Student: The target is an RNA polymerase sigma subunit from Actinomycetes: MQRIVTLANAERAKAGCSPLRVNSRVQAAAQAHADDMAARNYYDHTSPDGSSAGDRMKRAGYRPGAWGENIHKSPKDPDTAMRDWMKSPGHRANILNCGYKDFGVGVNLSGNGPWWVQNFATKL

The starting design is a 91-residue minibinder: MPALSPEARAELEKLADKIERDNREVELPGGKNSEFVKKLVEDFRAKLGGGARSVEELQALVARYKAKADPKNLFAKFAIEDLEELLAKHA

Modelled complex:
Amino acid sequence: MQRIVTLANAERAKAGCSPLRVNSRVQAAAQAHADDMAARNYYDHTSPDGSSAGDRMKRAGYRPGAWGENIHKSPKDPDTAMRDWMKSPGHRANILNCGYKDFGVGVNLSGNGPWWVQNFATKL
Amino acid sequence: MPALSPEARAELEKLADKIERDNREVELPGGKNSEFVKKLVEDFRAKLGGGARSVEELQALVARYKAKADPKNLFAKFAIEDLEELLAKHA
Repeated sequence: MQRIVTLANAERAKAGCSPLRVNSRVQAAAQAHADDMAARNYYDHTSPDGSSAGDRMKRAGYRPGAWGENIHKSPKDPDTAMRDWMKSPGHRANILNCGYKDFGVGVNLSGNGPWWVQNFATKL
Repeated sequence: MPALSPEARAELEKLADKIERDNREVELPGGKNSEFVKKLVEDFRAKLGGGARSVEELQALVARYKAKADPKNLFAKFAIEDLEELLAKHA
């Protein structure tokens, strides 16, 4: 997980953004979503109960103002996951949004995955 | 104007697919997808699949969307830049 934090902050530095800071509650939300997608075998920002990434962060005790989420499935290592995200304009837009301050990464290496989640946020 | 090569068409279709897929794999600030980018990709794919004759025709479409884009919409900005770059490669 530290590797994805390092790579994301390197890309943000190139764009003139401040580095993201890992927040344990945002991290817990990201990890829970990666685990849930693996356990119930679905691939969506919206959990089966209708929850968004923002809702999951709230349940983890974080109060998001602005927030976003990137997900990815199949890469076997963090460098590939990060490379794929940066090649995709929508995923790149979240990573390079200088307004985000807090960050969390979820990874589940189950055989039906792997499953990768980035949660981005600024406190309310 | 000369027709798009099969290689250019294939690369452009792959990029359109990637941008379209992003709406399923990205939640932007506030949990919103970009309706602007969704429409751009729909129109681009329609023109590409409907027999667009040249890179110039596709460049004109992208330029029209660029002129309307909210500069704060980073997804639109990067999608347009990626389309412009690939079109220029095949121009």

How does it sit on the target?

Tutor: Every structure and outcome here is predicted, with nothing measured. The binder's Glu25, Val26 and Glu27, where helix 1 becomes a loop, form backbone hydrogen bonds with target residues including His45, Glu69 and Ile71. Binder helices 1 and 4 meet the target helix running from Pro89 to Leu96.

Student: Does the variant with Asp22Tyr and Leu74Lys bind less well than the start?

Tutor: Yes, far less well in the prediction, which finds no reliable pose. Asp22 in helix 1 originally hydrogen-bonds to the target's Ser88 and Gly90, while Leu74 in helix 4 rests against its Ala93 and Asn97. Either tyrosine's bulk or lysine's charge could be responsible.

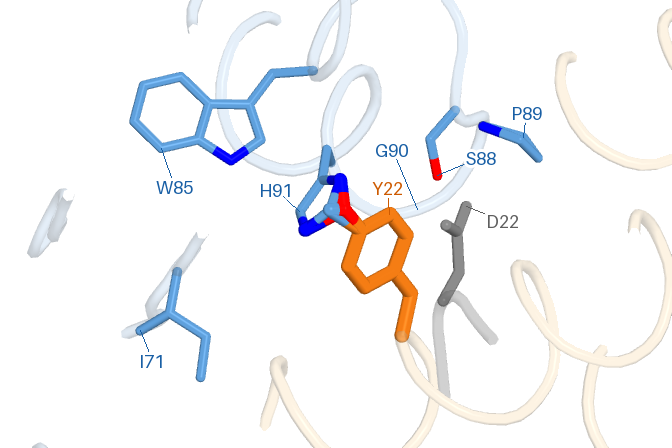
Asp22Tyr, with the old side chain gray, the new one orange, and target residues including Ser88 and Gly90 blue. In every panel, a dashed line is a polar contact in that particular model; the text goes by what most predictions agree on, which may be fewer bonds.

Student: What does Lys18Leu do to affinity?

Tutor: It leaves predicted affinity about the same. This helix 1 position trades a hydrogen bond to the target's Lys87 backbone for contact with Pro89, still touching Ser88. The substitution is not kept.

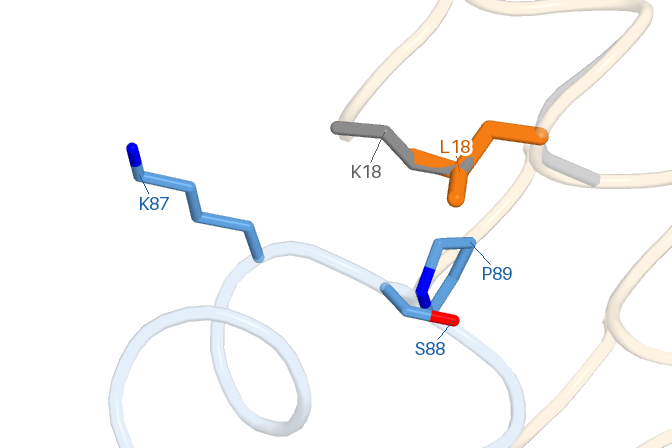
Lys18Leu beside target Lys87, Ser88 and Pro89.

Student: Do Val26Leu, Leu28Arg and Asp82Ile together damage binding?

Tutor: They do; predicted binding suffers badly. Loop position 26 loses the target's His45 and His91, and isoleucine in helix 4 cannot keep Asp82's salt bridge to target Arg92. Position 28 only grazes the target either way. Both losses may matter, but this step cannot separate them.

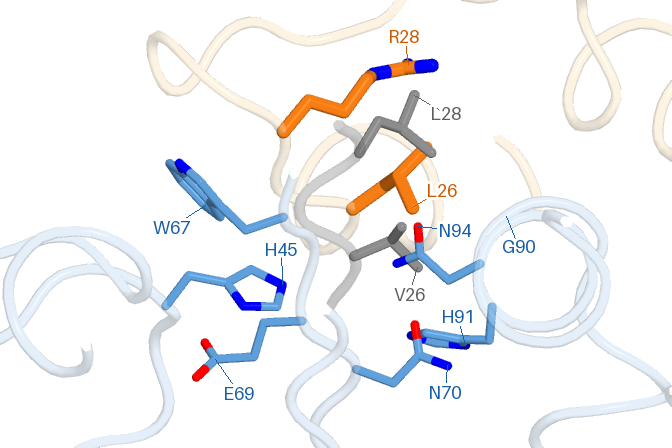
Val26Leu and Leu28Arg near target His45, Trp67 and His91.

Student: Does Asp82Glu improve or worsen binding?

Tutor: It worsens predicted binding greatly. Glutamate keeps the bridge to target Arg92 and adds contact with Pro89, which the binder's Ile19 stops touching. The longer side chain may disturb that packing, though the contacts hardly explain so large a drop.

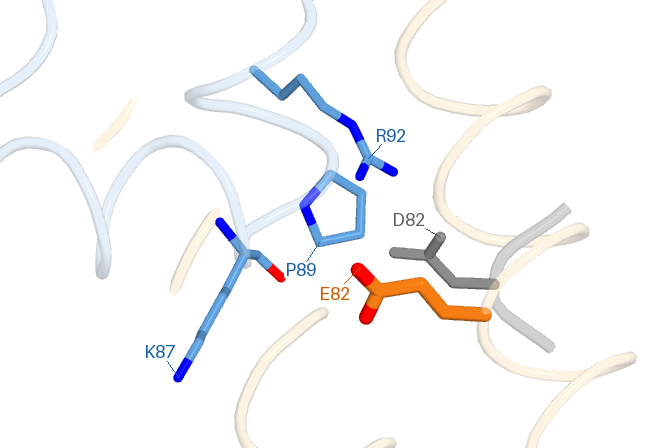
Asp82Glu beside target Lys87, Pro89 and Arg92.

Student: With Asp22Gln, Gly31Ala and Ala79Lys, would the binder lose grip?

Tutor: Yes, its modelled grip loosens sharply, leaving no dependable placement. Glutamine lengthens the side chain facing target Ser88 and Gly90, and lysine replaces a small helix 4 residue against Pro89. Crowding is plausible at either site, whereas the loop's Gly31 only skims target Trp67 beforehand.

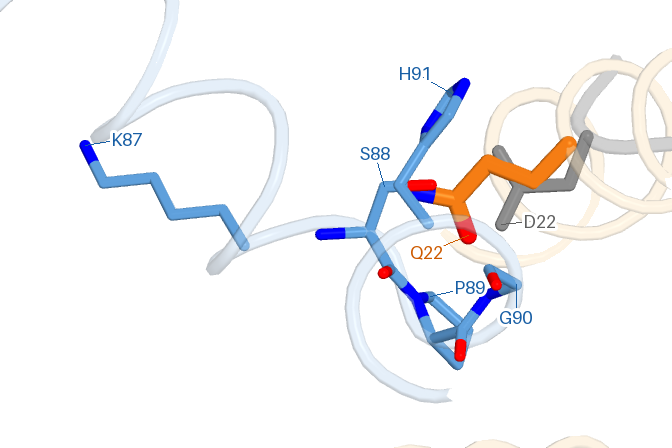
Asp22Gln overlaid on the earlier pose, near target Ser88 and Gly90.

Student: Does combining Lys18Leu, Asp22Gly and Phe75Trp weaken binding?

Tutor: No, this variant is predicted to bind better. Leu18 lies against target Lys87, Gly22 gives up aspartate's hydrogen bonds, and Trp75 in helix 4 covers target Pro89 and Gly90 as phenylalanine does. The binder's Glu25 gains packing against target Ile71. Glycine may allow closer seating, but no substitution earns sole credit. All three carry forward in the best design so far.

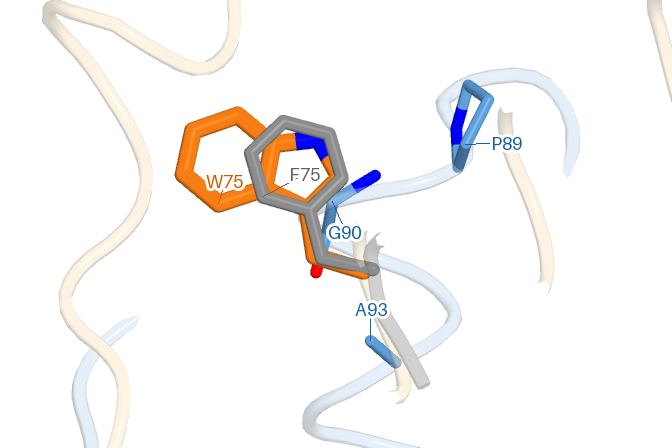
Phe75Trp beside target Pro89, Gly90 and Ala93.

Student: What do Arg21Ser and Glu27Phe do to affinity?

Tutor: They reduce predicted affinity. Serine loses Arg21's hydrogen bond from helix 1 to target His72. Phenylalanine keeps position 27's backbone bonds and packing while removing a negative charge near target Glu69, yet any relief seems outweighed.

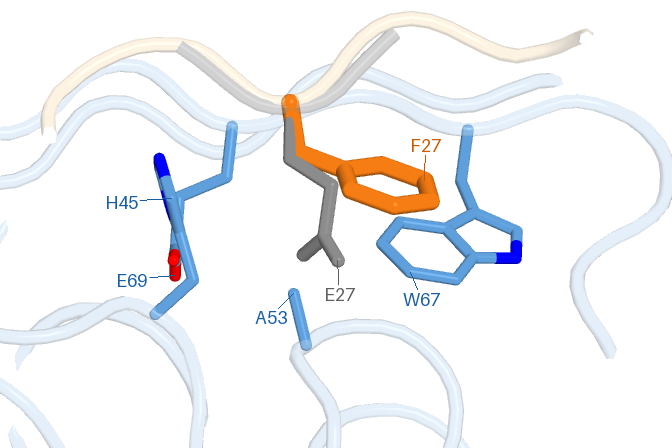
Glu27Phe among target His45, Ala53, Trp67 and Glu69.

Student: Assess whether Arg21Gln, Val26Ser and Ser34Asn damage binding.

Tutor: They do; computed binding suffers. Gln21 touches target His91 instead of bonding to His72. Ser26 gains a hydrogen bond to target Asn94 but loses valine's packing against His91. Position 34, in helix 2, makes no lasting contact either way. Both steps replacing Arg21 fare worse, although neither isolates it.

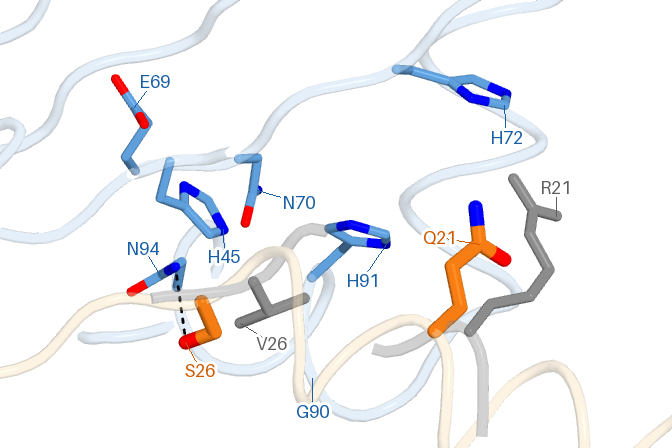
Val26Ser and Arg21Gln near target His72, His91 and Asn94.

Student: Can you tell me whether Arg24Val, Glu25Tyr and Phe78Leu improve or worsen binding?

Tutor: They worsen it greatly in the model, and the pose shifts. Arg24's bond to the target's Tyr43 backbone disappears, while Val24 and Tyr25 take over contacts belonging to Val26 and Glu27, as though the segment slips by two residues. In helix 4, the smaller Leu78 no longer reaches target Leu96.

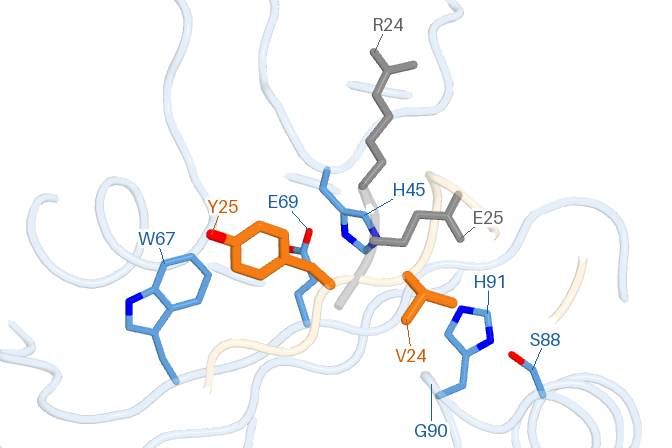
Glu25Tyr and Arg24Val near target His45, Trp67 and His91, with the old binder overlaid on the new pose.

Student: Would Trp75Phe with Phe78Met loosen the grip?

Tutor: Yes, the expected grip loosens. Position 75 still touches target Pro89 and Gly90, and position 78 still touches Pro89, Arg92, Ala93 and Leu96. These unchanged partners don't explain the result, though broad aromatic rings may cover this helix better.

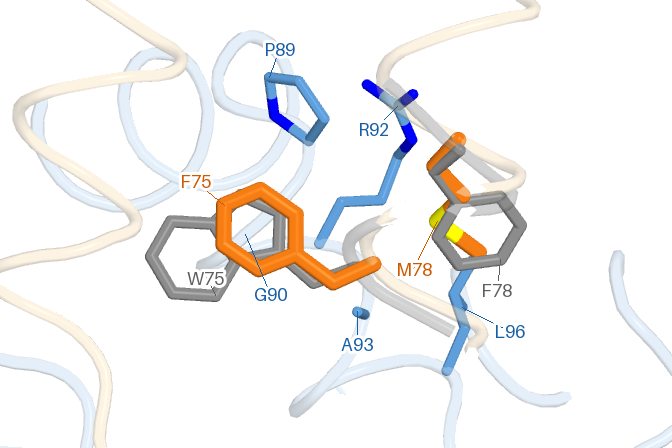
Phe78Met and Trp75Phe beside target Pro89, Ala93 and Leu96.

Student: Does the variant with Glu25Tyr and Phe78Met bind less well than the best design so far?

Tutor: Yes, far less well, by prediction. Tyr25 loses glutamate's hydrogen bond to target Tyr43, along with backbone bonds to Ile71 and His91. Met78 keeps its partners and also appears in the previous, milder decline, which points toward tyrosine as the larger problem.

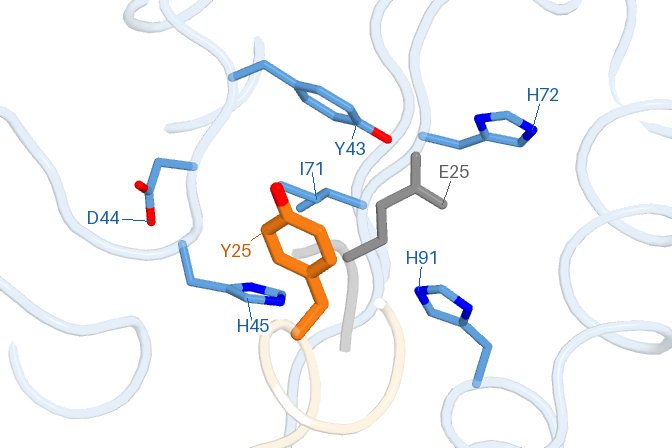
Glu25Tyr among target Tyr43, His45, Ile71 and His91.

Student: What happens to affinity with Glu25Ala and Leu74Gly?

Tutor: Predicted affinity falls steeply, and the placement becomes uncertain. Alanine cannot supply glutamate's side-chain bond to target Tyr43. Glycine removes the side chain lying against target Ala93 and Asn97, and may also destabilize helix 4.

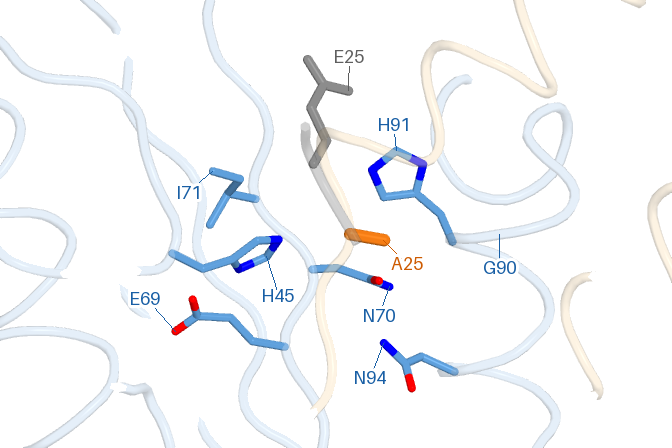
Glu25Ala overlaid on the earlier pose, near target His45, Ile71 and His91.

Student: Do Val26Tyr, Pro29Phe and Ala79Val harm binding?

Tutor: They do; modelled binding suffers severely, with no trustworthy pose. Beforehand, Val26 fits against target Gly90 and His91, the loop's Pro29 against Trp67, and Ala79 against Pro89. Every replacement is larger, suggesting that at least one site lacks room.

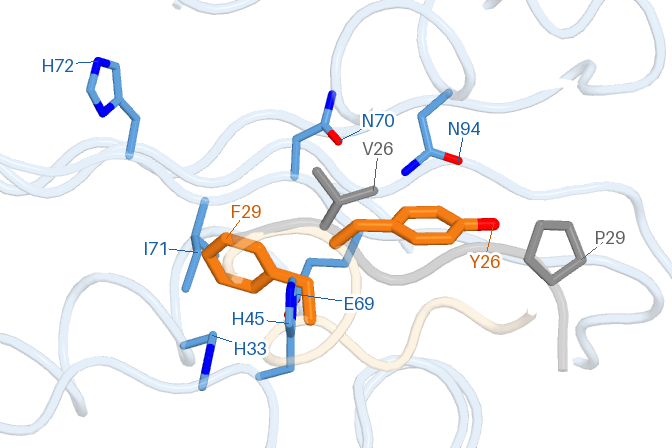
Val26Tyr and Pro29Phe overlaid on the earlier pose, near target His45, Glu69 and Asn94.

Student: Does Leu28Val help or hurt?

Tutor: Neither; it looks neutral in the prediction and is not kept. The shorter loop residue only brushes target Asn94, where leucine rests against it. Meanwhile the binder's Glu27 exchanges its bond to Asn94 for one to the target's Ala53 backbone.

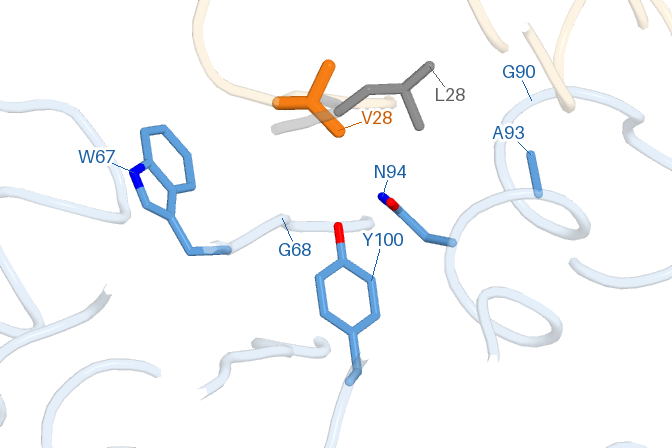
Leu28Val near target Trp67, Asn94 and Tyr100.

Student: Would pairing Asn23Val with Leu28Val cost any grip?

Tutor: No, the predicted grip tightens, and both join the best design so far. Since Leu28Val alone is neutral, Asn23Val appears to make the difference, at least in this pairing. Neither asparagine nor valine there holds a target contact, so the benefit may lie in how helix 1 packs within the binder.

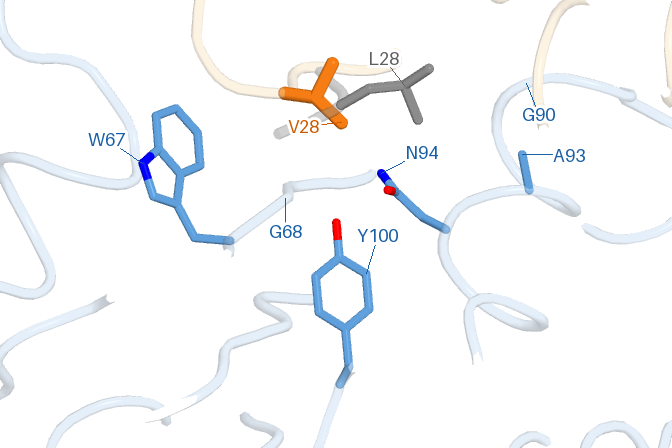
Leu28Val near target Trp67, Gly68 and Asn94.

Student: Does the Leu74Phe variant bind less well?

Tutor: Yes, it is predicted to. Leucine sits against target Ala93, whereas phenylalanine scarcely meets it. The rigid ring probably fits this spot less comfortably, so leucine stays.

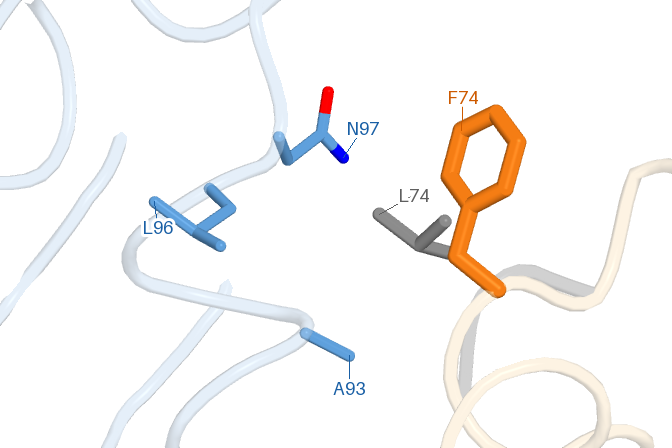
Leu74Phe beside target Ala93, Leu96 and Asn97.

Student: What does Ser34Met do to affinity?

Tutor: It raises predicted affinity and is kept. Neither side chain has a stable target contact, but the binder's Leu18 gains contacts with target Lys87 and Ser88, and Trp75 with Ala93. Methionine may act indirectly, by improving packing around helix 2.

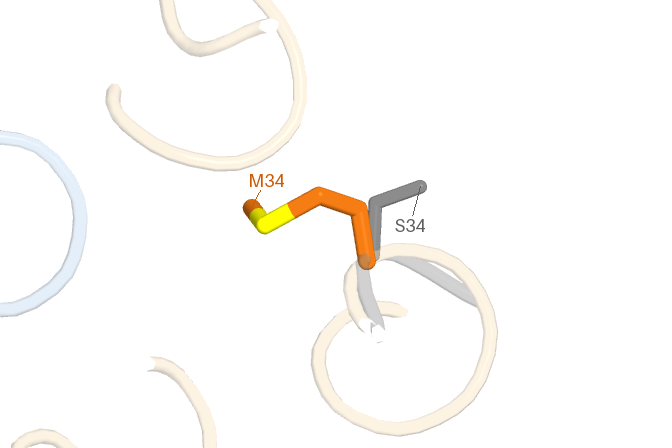
Ser34Met, with no target residue close enough to be drawn.

Student: Which design is best overall?

Tutor: The one carrying Lys18Leu, Asp22Gly, Asn23Val, Leu28Val, Ser34Met and Phe75Trp: MPALSPEARAELEKLADLIERGVREVEVPGGKNMEFVKKLVEDFRAKLGGGARSVEELQALVARYKAKADPKNLWAKFAIEDLEELLAKHA

It is predicted to bind far better than the start, with a confidently modelled interface.

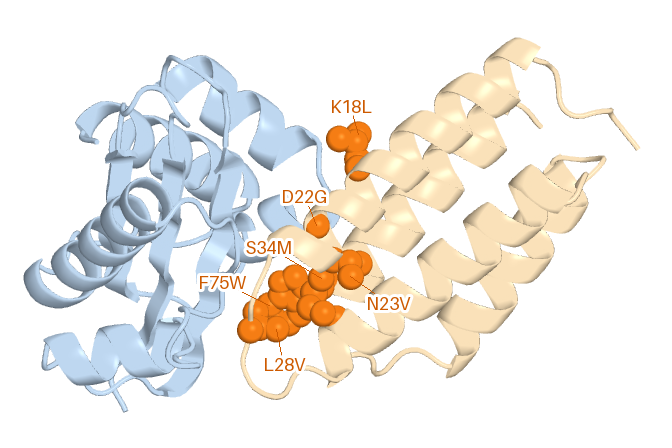
The whole final complex, target pale blue and binder pale orange, with side chains that differ from the start as orange spheres.

Student: What does this target want from a binder?

Tutor: The predictions favor binder residues 25 to 27 bonding through their backbone to the target's His45, Glu69 and Ile71, with glutamate at 25 reaching Tyr43 and a compact valine at 26. Against the target helix, they favor hydrophobic Leu74, aromatic Trp75 and Phe78, small Ala79, and a short acid, Asp82, facing target Arg92. Hydrophobic residues at binder positions 23 and 34 seem to help from outside the interface.

They argue against lengthening Asp82 or putting phenylalanine at 74. Less certainly, because those substitutions come in groups, they also discourage replacing Arg21 or Glu25 and adding bulk at 22, 26 or 79.